# Designing a nanobody against ribosomal protein L30e

The target was archaeal L30e, a protein of the large (50S) ribosomal subunit.

Target sequence: MDEARALKVAVDTGKVIFGIRRTKMAANEKKARLLVVASNCPDVELKSFRGVKVHAFRGTNAELGAACGVPFSVSALAVLDPGESNILSL

The binder was a nanobody, numbered here sequentially along its chain.

Starting sequence: QVQLVESGGGLVRTGGSLRLSCAASGSTSGIKRLKWYRQAPGLQREWIATIIGRYNVGYASSVEGRFTGSRENEETVYLYLNNLEPEDTAVYYCEVLDEDTGESYWGQGTQVTVSS

Predicted structure:
Amino acid sequence: MDEARALKVAVDTGKVIFGIRRTKMAANEKKARLLVVASNCPDVELKSFRGVKVHAFRGTNAELGAACGVPFSVSALAVLDPGESNILSL
Amino acid sequence: QVQLVESGGGLVRTGGSLRLSCAASGSTSGIKRLKWYRQAPGLQREWIATIIGRYNVGYASSVEGRFTGSRENEETVYLYLNNLEPEDTAVYYCEVLDEDTGESYWGQGTQVTVSS
């Protein structure tokens, strides 16, 4: 499955939270079903986070933002609800 | 805590236009993402638009080119419905996501009825 399309559908139809701080909060509170981390994300703890599946996005934070259909860079995001997407299959 | 109120619905003829509004109150600082949905009788709720900050970032294919989101300010977002068809008849809802808590808040909806 095209990961960029899965991300866009999840953002549009599901619950996706952007940002390193918010992603950590969602993961620590066990609300996140998947974390997606950009290749240039500076946070080491997220890349090795335990207890939640972590997908290493193959692109930069600029490319991850573009994949999500937003006009800003995204270093990390948490998927709380996949909506109509198959993003949890990554 | 966010409270949402949709308004601007009504009865219009095919080809007509309406402007819906979504007014947010309560703890509205930090609300950056607002979505529009609609639900026709007997059907599941359908996502139709996503607005993040001042940007319109997505529209469902069924409404693209005819509907436009517009943010007035941090508390008020519009949805312009143009070239309406009877198939657009539905209750229209706005939804916001509190990105700090992961909670979604919904309005009560506003009825749009398009007559032939």

The target site included helical residues such as Asp12, Arg21 and Arg22, a strand from Lys15 to Phe18, and loops carrying Lys31 and Val70 to Phe72.

Every structure and binding outcome below was computed, and none was measured. Each variant was compared with the parent, the best design so far, and its mutations were kept only if it scored better.

## 1. E99D, D100Y, T101W, S104E

In the parent's CDR3, Glu99 rested against target Arg22, Asp100 formed salt bridges with target Arg21 and Arg22, Thr101 made a backbone hydrogen bond to target Lys31, and Ser104 grazed target Lys15. The predicted effect was strongly negative. No reliable pose emerged, perhaps because tyrosine could not replace the charge pairing of Asp100.

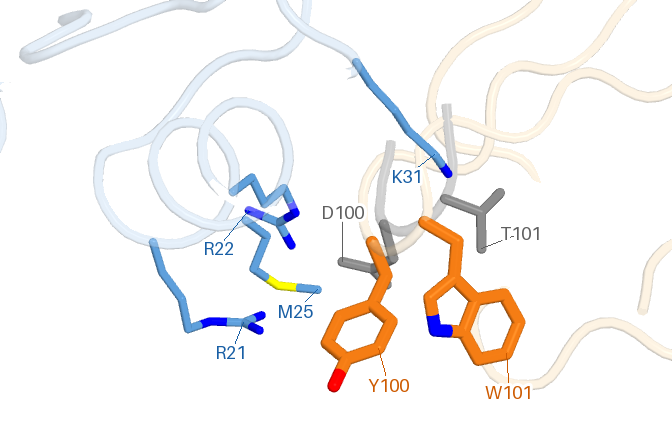
D100Y and T101W near target Arg21, Arg22 and Lys31, with old side chains gray, new ones orange and target residues blue. Here and below, any dashes link polar atoms that lie close in one sampled model; the text counts only contacts that most of the models share.

## 2. K35Q, D100T

Binder Lys35 hydrogen-bonded to the target backbone at Val11, Asp12 and Gly14, while binder Asp100 paired with the two target arginines. This variant badly underperformed in silico and could not be placed with confidence. Lysine's ammonium group suits clustered backbone carbonyls, so neutralizing both positions may have removed two anchors.

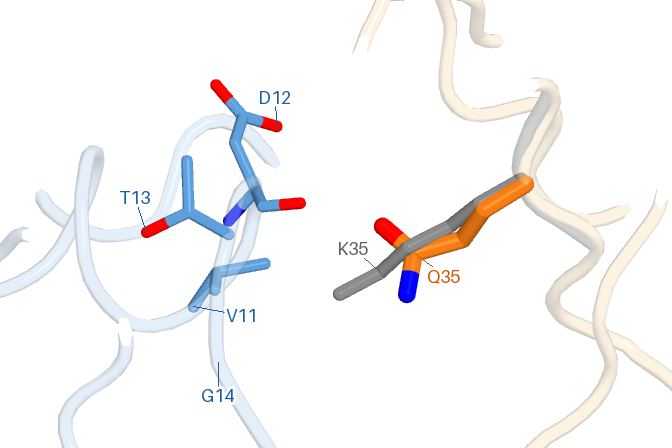
K35Q overlaid on the parent's pose, beside target Val11 to Gly14.

## 3. R33G, K35H, Y55F, S104A

Binder Arg33 bonded to the backbone of target Val16 and lay against Phe18. Binder Lys35 held the target backbone nearby, and binder Tyr55 and Ser104 met target Pro71 and Lys15, respectively. The changes were computed to be highly unfavorable, leaving the pose uncertain. Glycine and histidine probably lacked the reach of the long basic side chains.

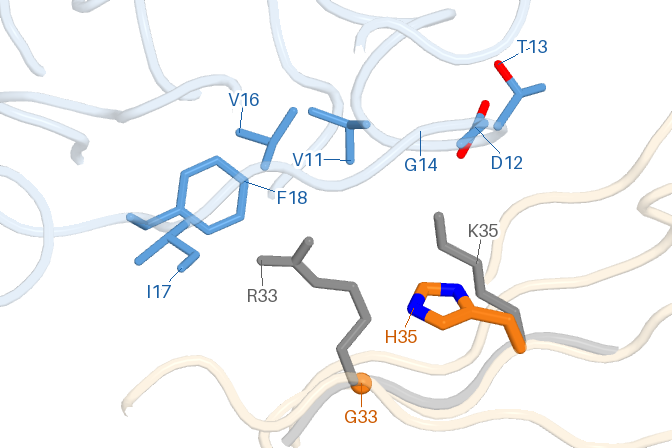
K35H and R33G overlaid on the parent's pose, near target Asp12, Val16 and Phe18.

## 4. T28V, K32R, T101S, E103R

Of these binder residues, only Thr101 had a steady contact, its backbone bond to target Lys31. The variant was superior by the score and became the parent.

Binder Ser101 kept that bond, Val28 and Arg103 made no steady contact, and Arg32 sat near the like charge of target Arg22. Binder Arg33 lost its target contacts, and Lys35 its packing against target Asp12. These contacts did not explain the gain.

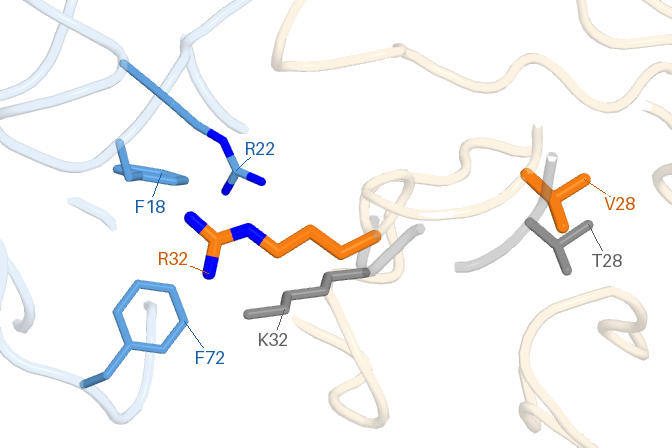
K32R and T28V, with target Phe18, Arg22 and Phe72.

## 5. G30K, Y55E, G58D, S104Y

Binder Gly30 skimmed target Arg22, and binder Gly58 skimmed target Lys8 and Asp12. Binder Tyr55 leaned on target Pro71, and binder Ser104 now hydrogen-bonded to target Lys15. The mutations were predicted to destabilize the complex severely, and no dependable pose remained. Both glycine replacements may have brought like charges together.

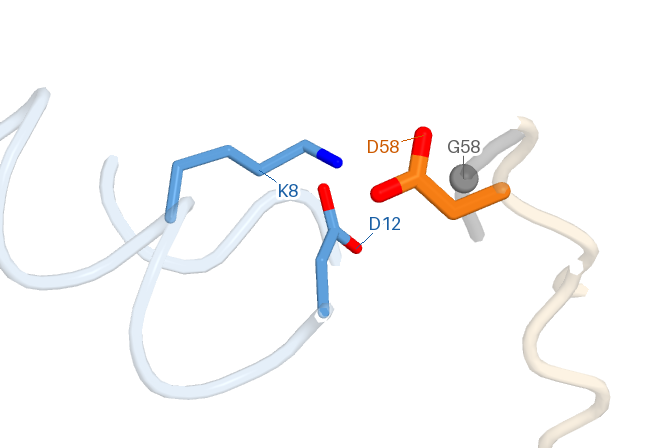
G58D overlaid on the parent's pose, near target Lys8 and Asp12.

## 6. G30W, D100E

Binder Gly30 lay at the edge of target Arg22, and binder Asp100 bridged target Arg21 and Arg22. The result was far inferior by the score, with no settled binding mode. Retaining the charge was not enough: the longer glutamate, the bulky tryptophan or both may have fitted poorly.

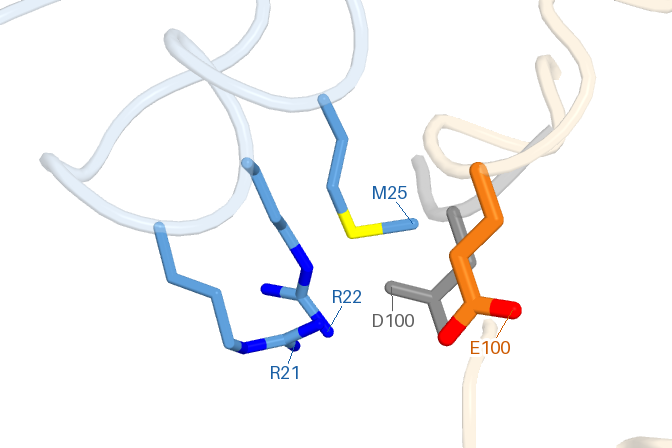
D100E overlaid on the parent's pose, near target Arg21, Arg22 and Met25.

## 7. E99N, S101V

Binder Glu99 nestled against target Ile17 and Arg22, and binder Ser101 bonded through its backbone to target Lys31. The pair was computed to be very unfavorable, and its placement was unresolved. Asparagine gave up length and negative charge beside an arginine, although the branched valine could also have disturbed the loop.

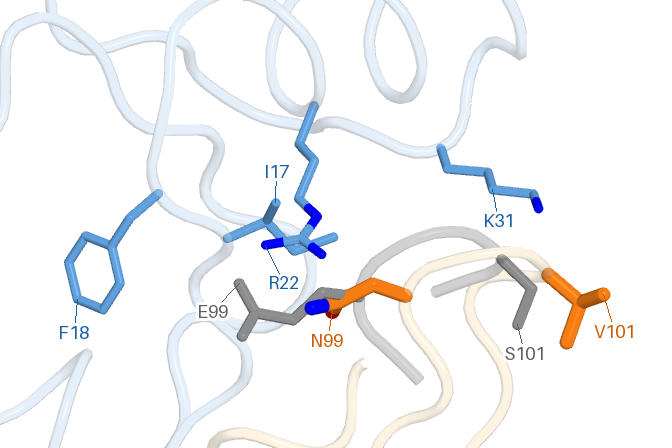
E99N and S101V overlaid on the parent's pose, with target Ile17, Arg22 and Lys31.

## 8. R32L, G102R

Binder Arg32 sat near target Arg22, while binder Gly102 made a backbone hydrogen bond to target Lys15. The predicted effect was sharply negative, without a trustworthy pose. Any relief of repulsion at position 32 may have been outweighed by a new positive charge near target Lys15.

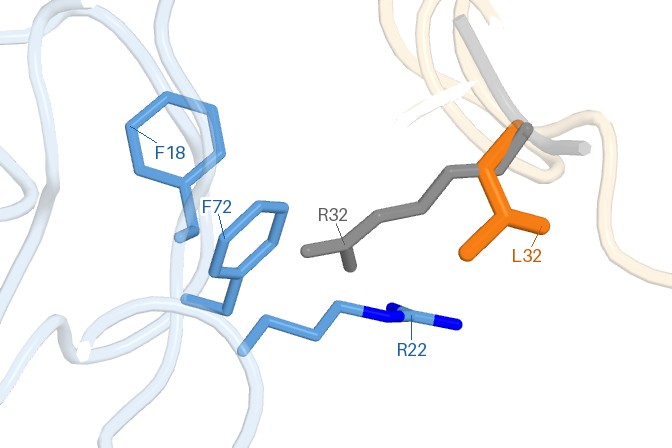
R32L overlaid on the parent's pose, with target Phe18, Arg22 and Phe72.

## 9. L97I, S104D

Both binder residues met target Lys15, Leu97 by packing and Ser104 by a hydrogen bond. In silico, the variant underperformed by a wide margin. No credible pose was found, although an acid beside lysine seemed chemically reasonable. Isoleucine's different branching may have spoiled the fit.

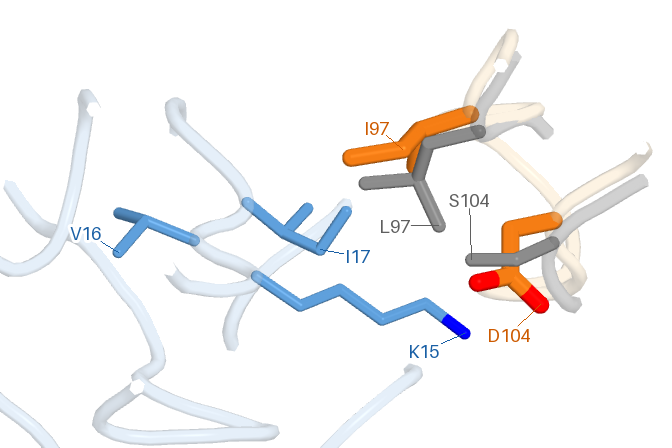
L97I and S104D, with target Lys15, Val16 and Ile17.

## 10. G30S, Y55G, G58Q, E99Y

Binder Gly30 and Gly58 only brushed the target. Binder Tyr55 contacted target Pro71, and binder Glu99 contacted target Ile17 and Arg22. Together the mutations were predicted to destabilize the complex greatly, and its geometry became uncertain. Losing the acid near target Arg22 was one possible cause among several.

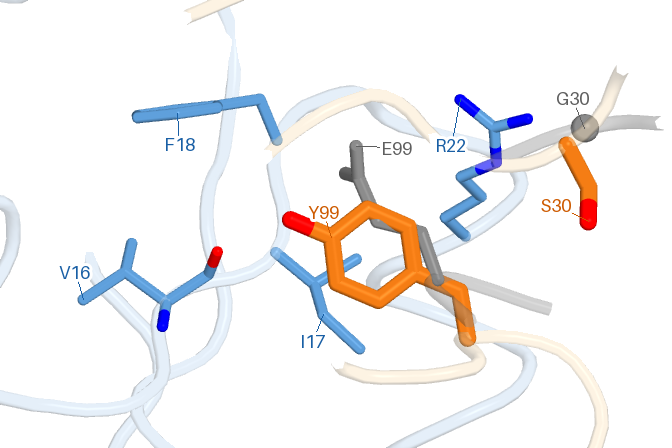
E99Y and G30S overlaid on the parent's pose, near target Val16 to Phe18 and Arg22.

## 11. R32K, S101T

These mutations restored two starting residues, replacing binder Arg32, near target Arg22, and binder Ser101, bonded to target Lys31. The variant was inferior by the score.

Binder Lys32 had no steady contact, and Thr101 kept the backbone bond. Binder Arg33 regained its bond to target Val16, while binder Val57 lost contact with target Val70. At least one of Arg32 and Ser101 apparently helped the parent, for reasons the contacts left unclear.

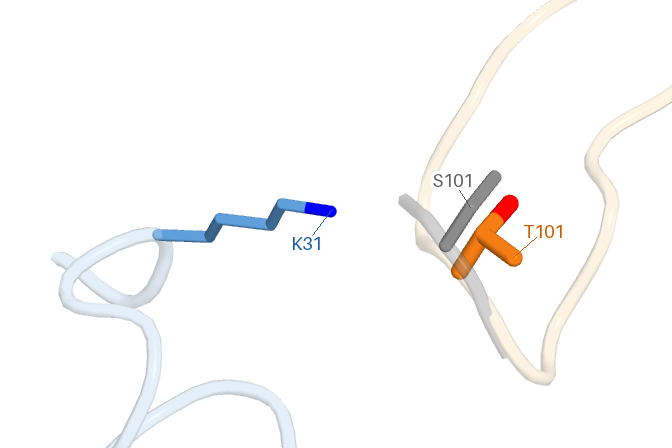
S101T beside target Lys31.

## 12. G58D, L97R, D100E, G102V

Binder Gly58 bordered target Lys8 and Asp12, binder Leu97 and Gly102 engaged target Lys15, and binder Asp100 paired with target Arg21 and Arg22. The combination was computed to be deeply unfavorable and yielded no convincing pose. Repulsion between binder Arg97 and target Lys15 was plausible, but G58D and D100E had also appeared in earlier poor variants.

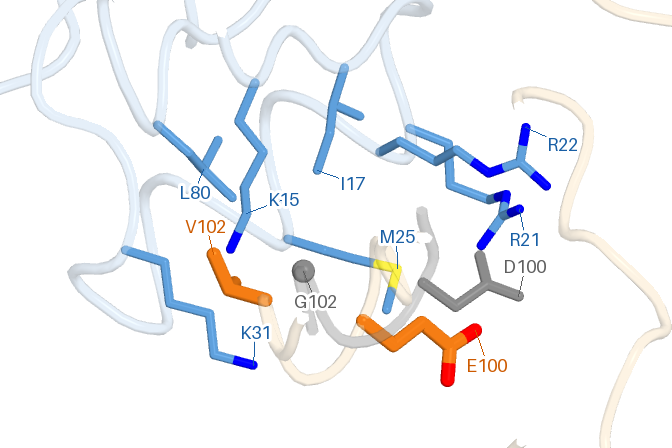
D100E and G102V overlaid on the parent's pose, with target Lys15, Arg21, Arg22 and Lys31.

## 13. R32E, S101T, G102Y, S104E

Binder Arg32 neighbored target Arg22, binder Ser101 bonded to target Lys31, and binder Gly102 and Ser104 bonded to target Lys15. The variant underperformed in silico.

Binder Tyr102 packed against target Ile17, Ala26, Glu29, Lys31 and Leu80, and hydrogen-bonded to the Ala26 backbone. Binder Glu104 lay against target Lys15, and binder Glu32 grazed target Arg22, which gained a salt bridge from binder Glu99. However, binder Asp100 lost both salt bridges, Thr101 lacked steady contact, and Ile52 left target Phe72. The tyrosine seemed to find room at the cost of the loop's existing interactions.

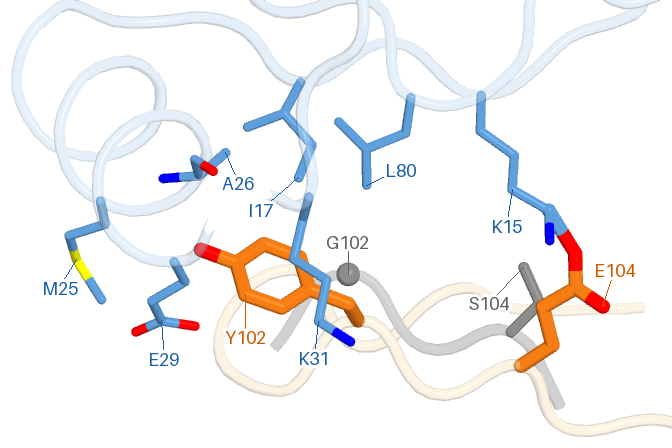
G102Y and S104E, with target Lys15, Ile17, Ala26, Glu29, Lys31 and Leu80.

## 14. R32I, S101W

Binder Arg32 faced target Arg22, and binder Ser101 held target Lys31 through its backbone. The predicted effect was heavily negative, with the pose left in doubt. Tryptophan may have crowded the loop, though isoleucine could equally have been responsible.

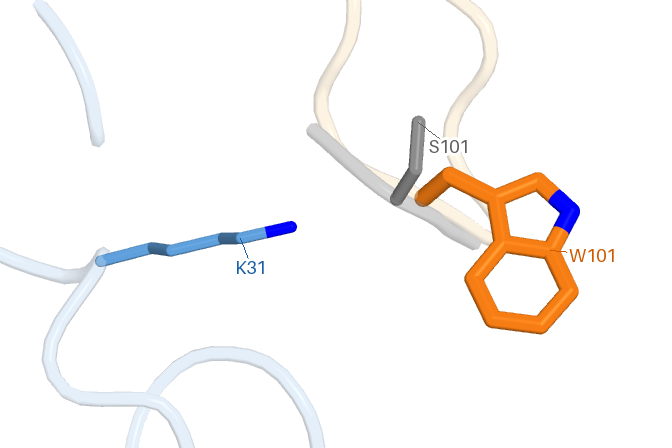
S101W beside target Lys31.

## 15. R32I, I52V

Binder Arg32 lay near target Arg22, and binder Ile52 packed against target Phe18 and Phe72. By the score, this variant was far inferior, and no firm pose resulted. Valine offered less nonpolar surface, but the repeated R32I also raised suspicion that position 32 disfavored hydrophobic residues.

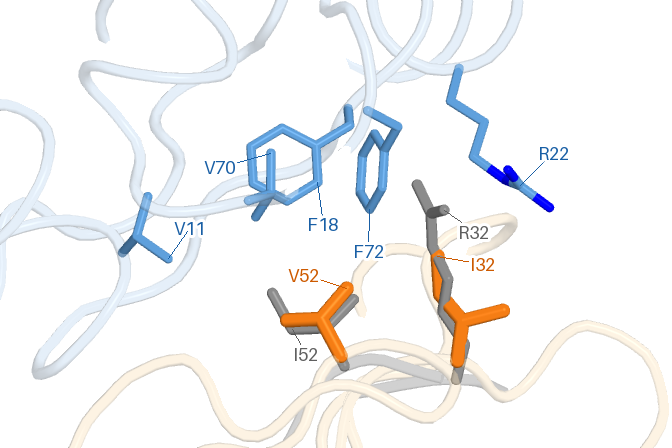
I52V and R32I, with target Phe18, Arg22, Val70 and Phe72.

## 16. L34M, Y55I

Binder Leu34 had no steady target contact, while binder Tyr55 rested on target Pro71. The variant greatly outperformed the parent in silico and replaced it.

Neither new residue contacted the target steadily. Binder Arg33 recovered its contacts with target Val16 and Phe18, and binder Lys35 its packing against target Asp12. Binder Ile52 left target Phe18 and Phe72, and binder Val57 left target Val70. The gain was probably indirect, perhaps a reseating of CDR1, and could not be assigned to either mutation alone.

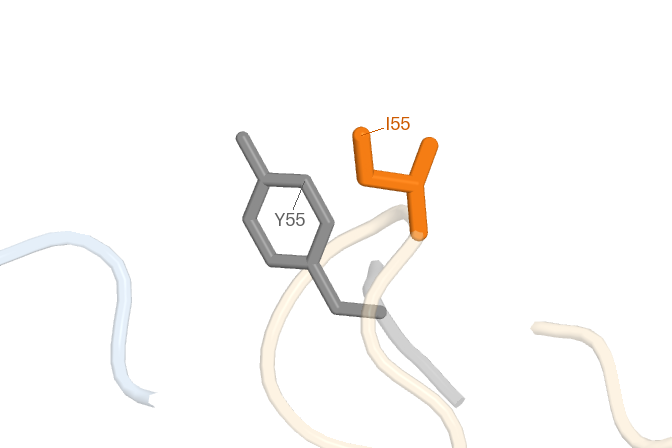
Y55I with the old binder overlaid on the new pose, and no target residue near enough to draw.

## The resulting design and what the target favored

Variant 16 was the best overall, carrying T28V, K32R, L34M, Y55I, T101S and E103R. It was far superior to the start by the score, with a confidently predicted interface.

Final sequence: QVQLVESGGGLVRTGGSLRLSCAASGSVSGIRRMKWYRQAPGLQREWIATIIGRINVGYASSVEGRFTGSRENEETVYLYLNNLEPEDTAVYYCEVLDEDSGRSYWGQGTQVTVSS

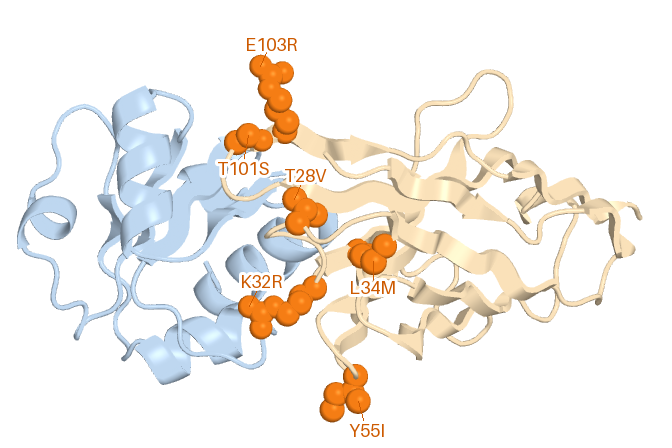
The final complex, with the target pale blue, the binder pale orange and side chains differing from the start as orange spheres.

The predictions favored long basic side chains at binder positions 33 and 35, reaching the target backbone at Val11, Asp12, Gly14 and Val16. Binder Trp47 and Thr50 added packing and hydrogen bonds around target Asp12. Nonpolar binder Ile52 and Leu97 covered target Val70 and Lys15, respectively.

In CDR3, the predictions favored two acids and a small neighbor. Binder Glu99 packed against target Ile17 and Arg22 and bonded to the Phe18 backbone, binder Asp100 paired with target Arg22, and binder Ser101 bonded through its backbone to target Lys31.

Because mutations always came in groups, the cautions applied to combinations. The predictions disfavored those that replaced binder Lys35, Leu97, Glu99 or Asp100, even conservatively, enlarged positions 30, 58, 101 or 102, or put a hydrophobic residue at 32. Both predicted gains left the main polar side chains in place and changed residues around them.